Scientist: The target is the divalent-cation tolerance protein CutA: MIERQNGTDEEVLICLTTFPDAEKASQIGTVWVESQLAACLNFLPGAESIYRWEGKIESSSEVLAIVKTTRGRLPELEASLQELHPYELPEFLILSPEGGSAEYLKWVRGETTLDKSPS

The starting minibinder is: RPRRRKELYEKVVSREEQEEVARRLLRRGFVMIEAPVEIDGREVRSYFFAKRRGGKLYHLFARELDPDTWVLEYNDPEILR

A model of the two together, with the target as the first chain:
């Protein structure tokens, strides 16, 4: 069954970020799952990033992270990203799925519901 | 977009020293999360320690390099004092 989403705090979101290597992706991703800031992450190594910086085209190899979370957790996830991410200006893009399978969306919501107040 | 890395402190320590650092941080009210990493299909032991004070999150990642050697990476020298 497909569930369509409506922008409440229960809305499941996809966030995109990149990490400089698999070590940082795993370290930070595990912290986010353990803290219930994300239900899961997918890591895609071998991303080749091309961009202009200070007038010059540069490139680097990165790990793309696809983060599954909920709107209610988003402020704390973004704060954690700013505090823990190794870059001074990390990528953080938020996508709102139109919907998804009801059981999958329910699982994401369950995994991002705080059992205890973290500190 | 700058891929410029934040300034972080790093210290290579023995396993015994890492264990003592962990005990001290826990006594000082840091929370600890086990955050194992995977490198080349091998799981590497790693811990995350954090405490918020005055609006700043003080944090330290401790990662096993080999059975007797650990790397500590942290965002403020006060953490190891």
């Amino acid at each position: 069954m497909i569930e369509r989403q409506n922008g409440t705090d229960e809305e499941v979101l996809i966030c995109l970020t990149t990490f400089p290597d698999a070590e940082k992706a795993s370290q930070i991703g595990t912290v986010w799952v353990e803290s219930q800031l994300a239900a899961c992450l997918n890591f895609l190594p071998g991303a080749e990033s091309i961009y202009r910086w200070e007038g010059k085209i540069e490139s680097s190899s990165e790990v793309l992270a696809i983060v599954k979370t909920t709107r209610g957790r988003l402020p704390e996830l973004e704060a954690s990203l700013q505090e823990l991410h190794p870059y001074e200006l990390p990528e953080f893009l938020i996508l709102s799925p139109e919907g998804g399978s009801a059981e999958y969306l329910k699982w994401v919501r369950g995994e991002t519901t705080l059992d205890k107040s973290p500190s | 977009r700058p891929r410029r890395r934040k300034e972080l402190y790093e210290k290579v320590v023995s396993r015994e020293e890492q264990e003592e650092v962990a005990r001290r941080l826990l006594r000082r009210g840091f929370v600890m999360i086990e955050a194992p990493v995977e490198i080349d299909g091998r799981e590497v032991r790693s811990y995350f320690f954090a405490k918020r004070r005055g609006g700043k999150l003080y944090h330290l990642f401790a990662r096993e390099l080999d059975p007797d050697t650990w790397v500590l990476e942290y965002n403020d020298p006060e953490i190891l004092r």

Every structure and outcome here is a computed prediction, not a laboratory measurement.

What happens with p.Glu38Arg in the binder, where the glutamate on strand 3 only grazes the target's Ser26?

Colleague: Computed binding goes up, and this mutant becomes the incumbent. Arg38 makes a hydrogen bond to Ser26 through its own backbone. The new side chain may therefore help indirectly, by changing how the strand lies against the target's helix.

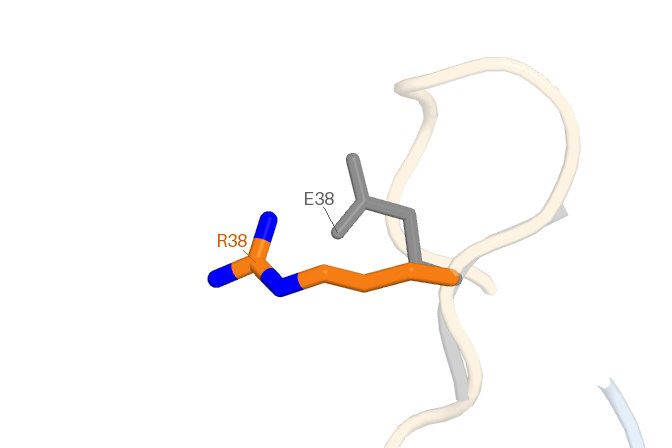
The binder's p.Glu38Arg, with the old side chain gray and the new one orange; target residues, blue in close-ups, are too distant to appear here. The close-ups each come from a single predicted structure, whose polar contacts are dashed; the discussion ignores those that don't recur across predictions.

Scientist: The binder's loop residue Lys6 hydrogen-bonds to the backbone of target Gln82, His85 and Pro86, and lies against His85 through Glu88. What does p.Lys6Thr do?

Colleague: The mutant is predicted to bind far more weakly, so lysine stays. Thr6 has no lasting contact with the target, and binder Arg3 also loses its hydrogen bond to target Ser49 and its packing against Glu62. A short, branched side chain probably cannot reach along this target loop as lysine does.

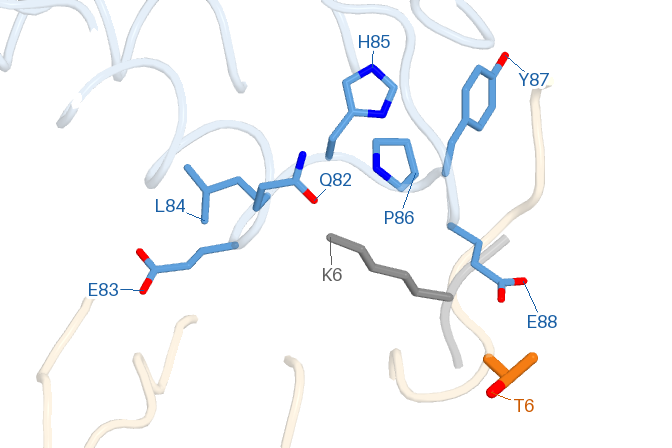
The binder's p.Lys6Thr beside target residues Gln82 through Glu88.

Scientist: On binder strand 3, Val37 rests against target Glu23, Ser26 and Gln27. How does p.Val37Ile fare?

Colleague: Computed binding is about the same, and the incumbent keeps valine. Isoleucine meets the same residues, so its extra carbon seems to fit without adding anything useful.

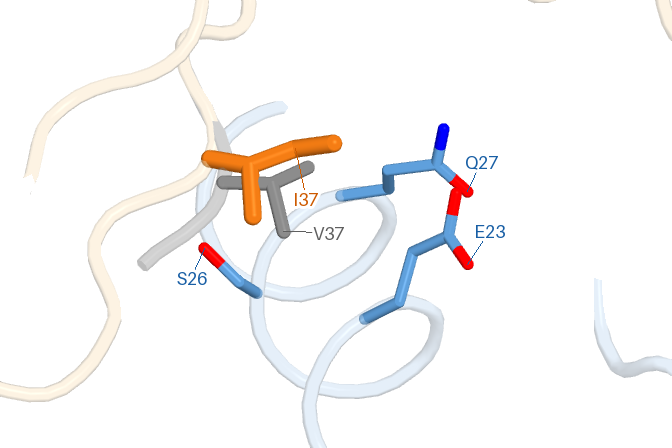
The binder's p.Val37Ile with target Glu23, Ser26 and Gln27.

Scientist: Next door, the binder's loop residue Pro36 just brushes target Ser26 and Thr30. What about p.Pro36Thr?

Colleague: Computed binding goes down, and the mutation is dropped. Thr36 finds no stable partner, and binder Val37 loses contact with target Gln27. Proline restricts the backbone, so it may be holding its neighbours in position.

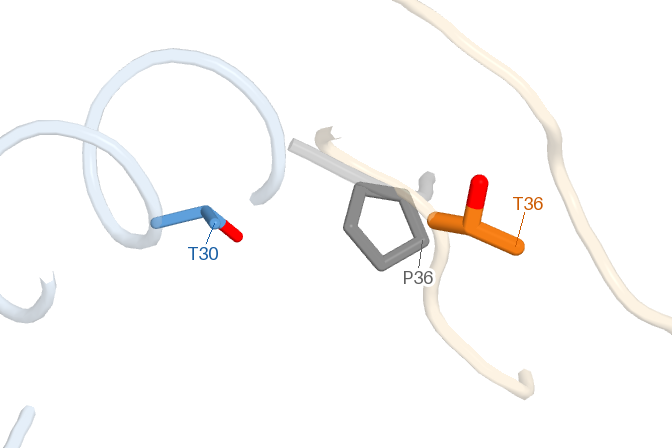
The binder's p.Pro36Thr near target Thr30.

Scientist: And p.Pro36Tyr, putting an aromatic ring at that lightly touching position?

Colleague: That mutant is also predicted to bind more weakly than the incumbent. Despite its size, tyrosine makes no persistent target contact. With both a small and a large replacement losing ground, proline's effect on loop shape is the likelier explanation, and it stays.

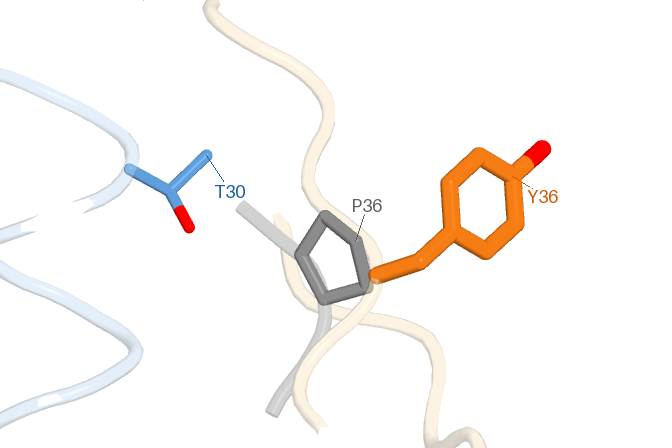
The binder's p.Pro36Tyr near target Thr30.

Scientist: In the same binder loop, Ala35 sits against target Thr30. What comes of p.Ala35Lys?

Colleague: It lowers computed binding and is not kept. Lys35 still touches Thr30, but binder Val37 comes away from target Gln27. A long, charged side chain may be awkward to accommodate this close to the helix.

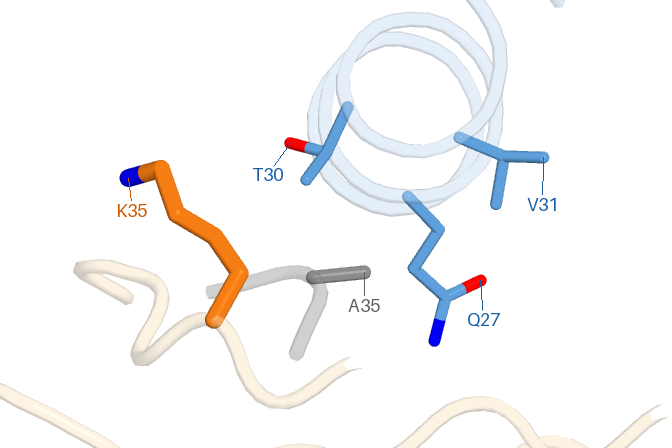
The binder's p.Ala35Lys with target Gln27, Thr30 and Val31.

Scientist: The binder's Glu34, on strand 2, makes only glancing contact with the target's Thr30 and Glu34. What does p.Glu34Thr change?

Colleague: Predicted binding is weaker, so glutamate remains. Threonine skims the same target residues, and the contacts don't explain the difference.

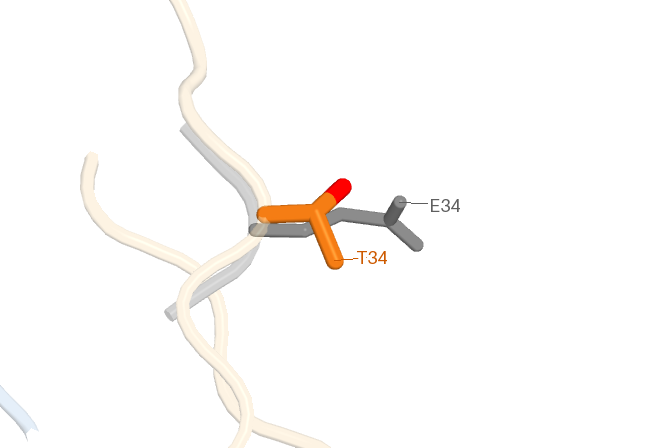
The binder's p.Glu34Thr, with no target residue near enough to be drawn.

Scientist: Leu8, in the binder's N-terminal loop, has no consistent contact with the target. How about p.Leu8Arg?

Colleague: This mutant is predicted to bind more tightly, so the incumbent now carries p.Leu8Arg/p.Glu38Arg. Arg8 hydrogen-bonds to the backbone of target Glu83, although binder Arg3 loses its bond to target Ser49. Glu83 lies near the end of a helix, where backbone carbonyls are often free to accept hydrogen bonds. That plausibly suits a long, positively charged donor.

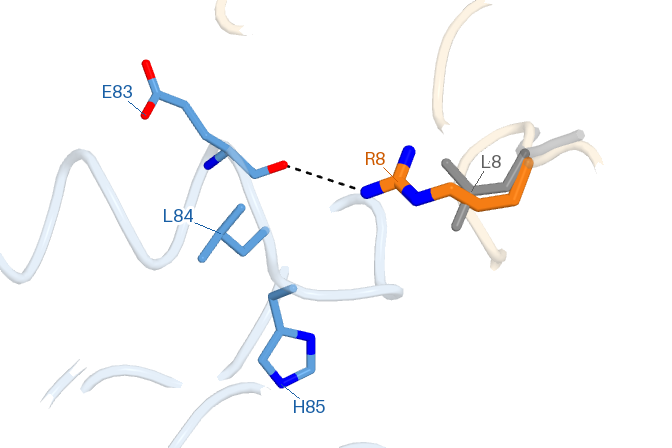
The binder's p.Leu8Arg with target Glu83, Leu84 and His85.

Scientist: On binder strand 6, Phe61 lies against target Gln27 and Val31. What is the effect of p.Phe61Tyr?

Colleague: Computed binding falls, and phenylalanine is retained. Tyr61 keeps Gln27 but loses Val31. Elsewhere, binder Arg1 gains a salt bridge to target Glu58 and binder Arg3 regains target Ser49, without making up the difference. The added hydroxyl may shift the ring away from a nonpolar patch.

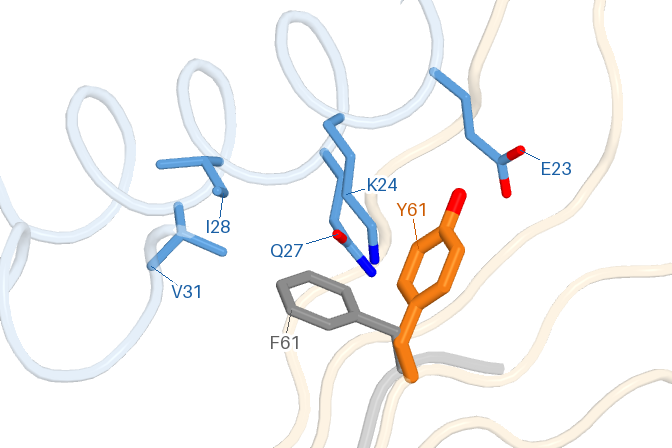
The binder's p.Phe61Tyr among target Glu23, Lys24, Gln27, Ile28 and Val31.

Scientist: Phe48, on binder strand 5, contacts target Val31 and Leu84. What happens with p.Phe48Leu?

Colleague: The prediction is for weaker binding, so the incumbent stands. Leucine touches the same residues, but the surroundings change. Binder Arg8 loses its bond to target Glu83 and binder Phe61 leaves target Val31, while binder Ile33 picks up Val31 and binder Arg3 bonds to target Ser49. The larger ring probably fills this hydrophobic space in a way that better supports its neighbours.

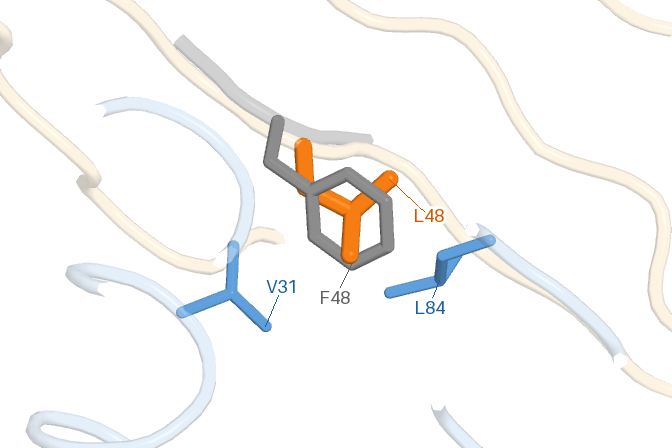
The binder's p.Phe48Leu with target Val31 and Leu84.

Scientist: Back at binder Lys6, with its bonds to the backbone of target Gln82, His85 and Pro86, what does p.Lys6Tyr give?

Colleague: Computed binding goes down, and lysine stays. Tyr6 preserves the backbone-to-backbone bond with Pro86 and leans on target Tyr87 and Glu88. However, the bonds to Gln82 and His85 disappear, as does the one from binder Arg8 to target Glu83. Taken with the threonine mutant, this suggests that bulk can save some packing but cannot replace lysine's amino group.

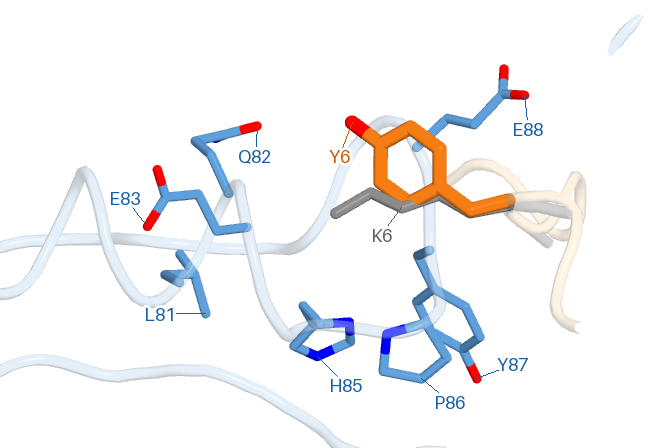
The binder's p.Lys6Tyr with target residues including Gln82, His85, Pro86, Tyr87 and Glu88.

Scientist: What about p.Phe61Asp, replacing the binder ring that meets target Gln27 and Val31?

Colleague: Computed binding drops sharply, and the mutant is set aside. Asp61 touches Gln27 and even hydrogen-bonds to it, but Val31 is lost. Partly burying a charge probably costs more than that bond returns. Both replacements here are more polar than phenylalanine, and the charged one suffers more.

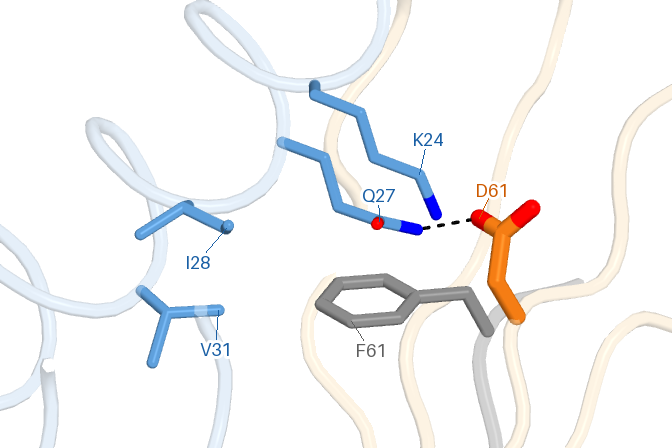
The binder's p.Phe61Asp with target Lys24, Gln27, Ile28 and Val31.

Scientist: The incumbent's Arg8 donates a hydrogen bond to the backbone of target Glu83. How does p.Arg8Lys compare?

Colleague: It is predicted to bind more weakly, so arginine is carried forward. Lys8 holds no regular contact with the target, though the bond from binder Arg3 to target Ser49 returns. Positive charge alone appears insufficient, and arginine's longer reach and broad guanidinium group may be what matter.

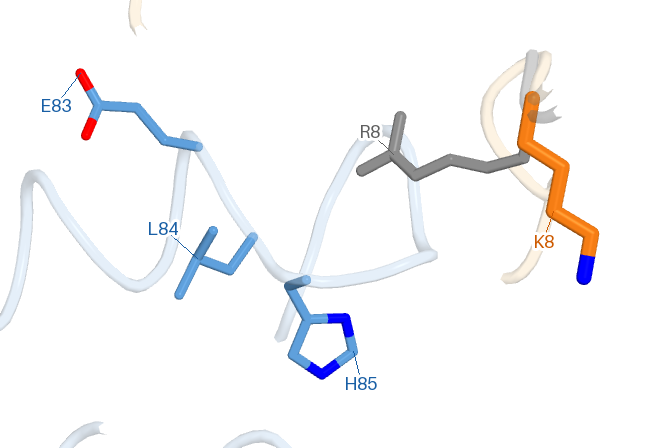
The binder's p.Arg8Lys with target Glu83, Leu84 and His85.

Scientist: Binder Val37 still rests on target Glu23, Ser26 and Gln27. What does p.Val37Ile do now that Arg8 is present?

Colleague: Computed binding is essentially unchanged, and valine stays. Isoleucine keeps the same partners, and a hydrogen bond appears between binder Ser46 and target Gln27 with no clear benefit. Either branched hydrophobic residue seems to serve.

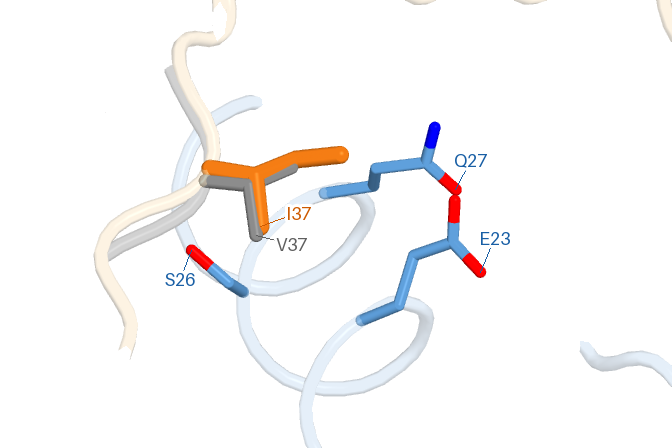
The binder's p.Val37Ile, again with target Glu23, Ser26 and Gln27.

Scientist: And p.Ala35Val, at the binder alanine that touches target Thr30?

Colleague: Computed binding rises, and the mutation joins the incumbent. Val35 reaches target Gln27 as well as Thr30. Binder Ser46 gains a hydrogen bond to Gln27, while binder Phe61 loses contact with target Val31. A compact hydrophobic group probably fills space that alanine leaves open and lysine fits poorly. The result also suggests that losing Val31 is not the whole explanation for the Phe61 mutants.

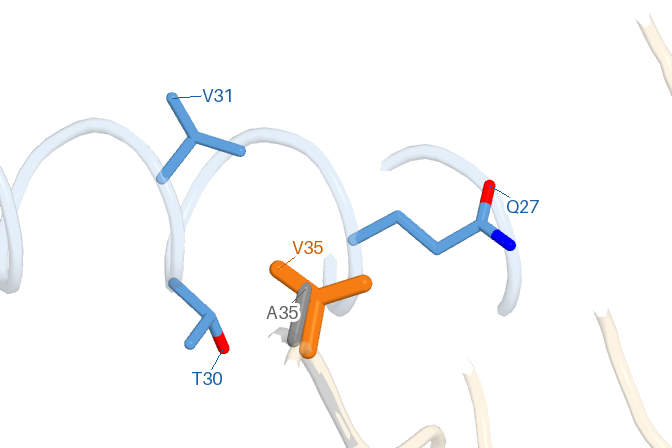
The binder's p.Ala35Val with target Gln27, Thr30 and Val31.

Scientist: Arg5, in the binder's N-terminal loop, lies against target Pro20, Pro86 and Tyr87. What follows from p.Arg5His?

Colleague: Predicted binding holds roughly level, and the incumbent keeps arginine. His5 retains Pro86 and Tyr87 but gives up Pro20, which suggests that this contact contributes little.

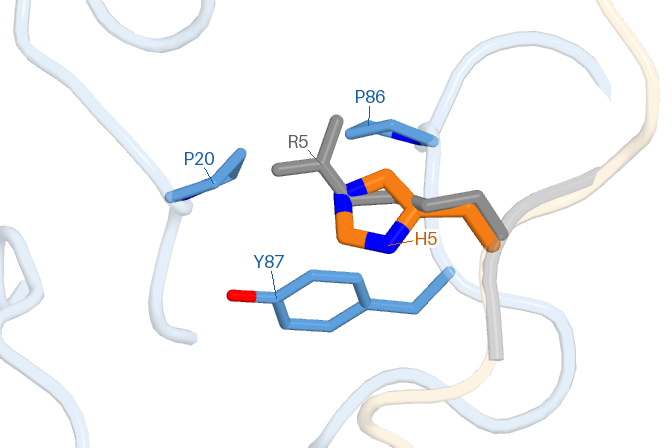
The binder's p.Arg5His with target Pro20, Pro86 and Tyr87.

Scientist: Which design comes out best overall?

Colleague: The one carrying p.Leu8Arg/p.Ala35Val/p.Glu38Arg. It is predicted to bind far more tightly than the start, and its interface is modelled with confidence. Its sequence is: RPRRRKERYEKVVSREEQEEVARRLLRRGFVMIEVPVRIDGREVRSYFFAKRRGGKLYHLFARELDPDTWVLEYNDPEILR

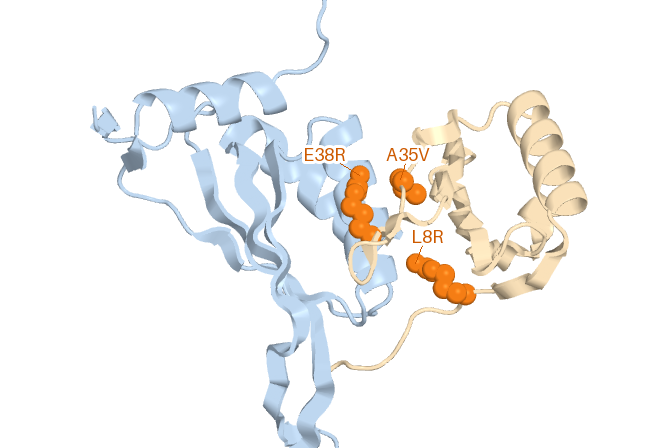
The whole final complex, with the target pale blue, the binder pale orange and the side chains that differ from the start as orange spheres.

Scientist: So what does this target want from a binder?

Colleague: Along the target's Gln82 to Glu88, the predictions favor long, positive side chains that donate hydrogen bonds to the backbone, specifically lysine at binder position 6 and arginine at 8. Position 5 accepts arginine or histidine.

Against the target's helices, they favor hydrophobic groups of suitable size: binder Phe48 on target Val31 and Leu84, Phe61 on Gln27, Val35 on Gln27 and Thr30, and valine or isoleucine at 37. Proline at 36 and arginine at 38 are also preferred, perhaps for positioning the chain, though Arg38's bond to target Ser26 is not among the final contacts. Salt bridges from binder Arg52, Arg63 and Glu73 to target Glu83, Glu23 and Lys24, respectively, accompany this packing, but no mutant tests them.

The predictions argue most strongly against threonine at binder position 6 and aspartate at 61. They also disfavor tyrosine at either site, leucine at 48, and lysine at 8 or 35. Even binder residues that scarcely meet the target, such as Glu34 and Pro36, should not be assumed free to change.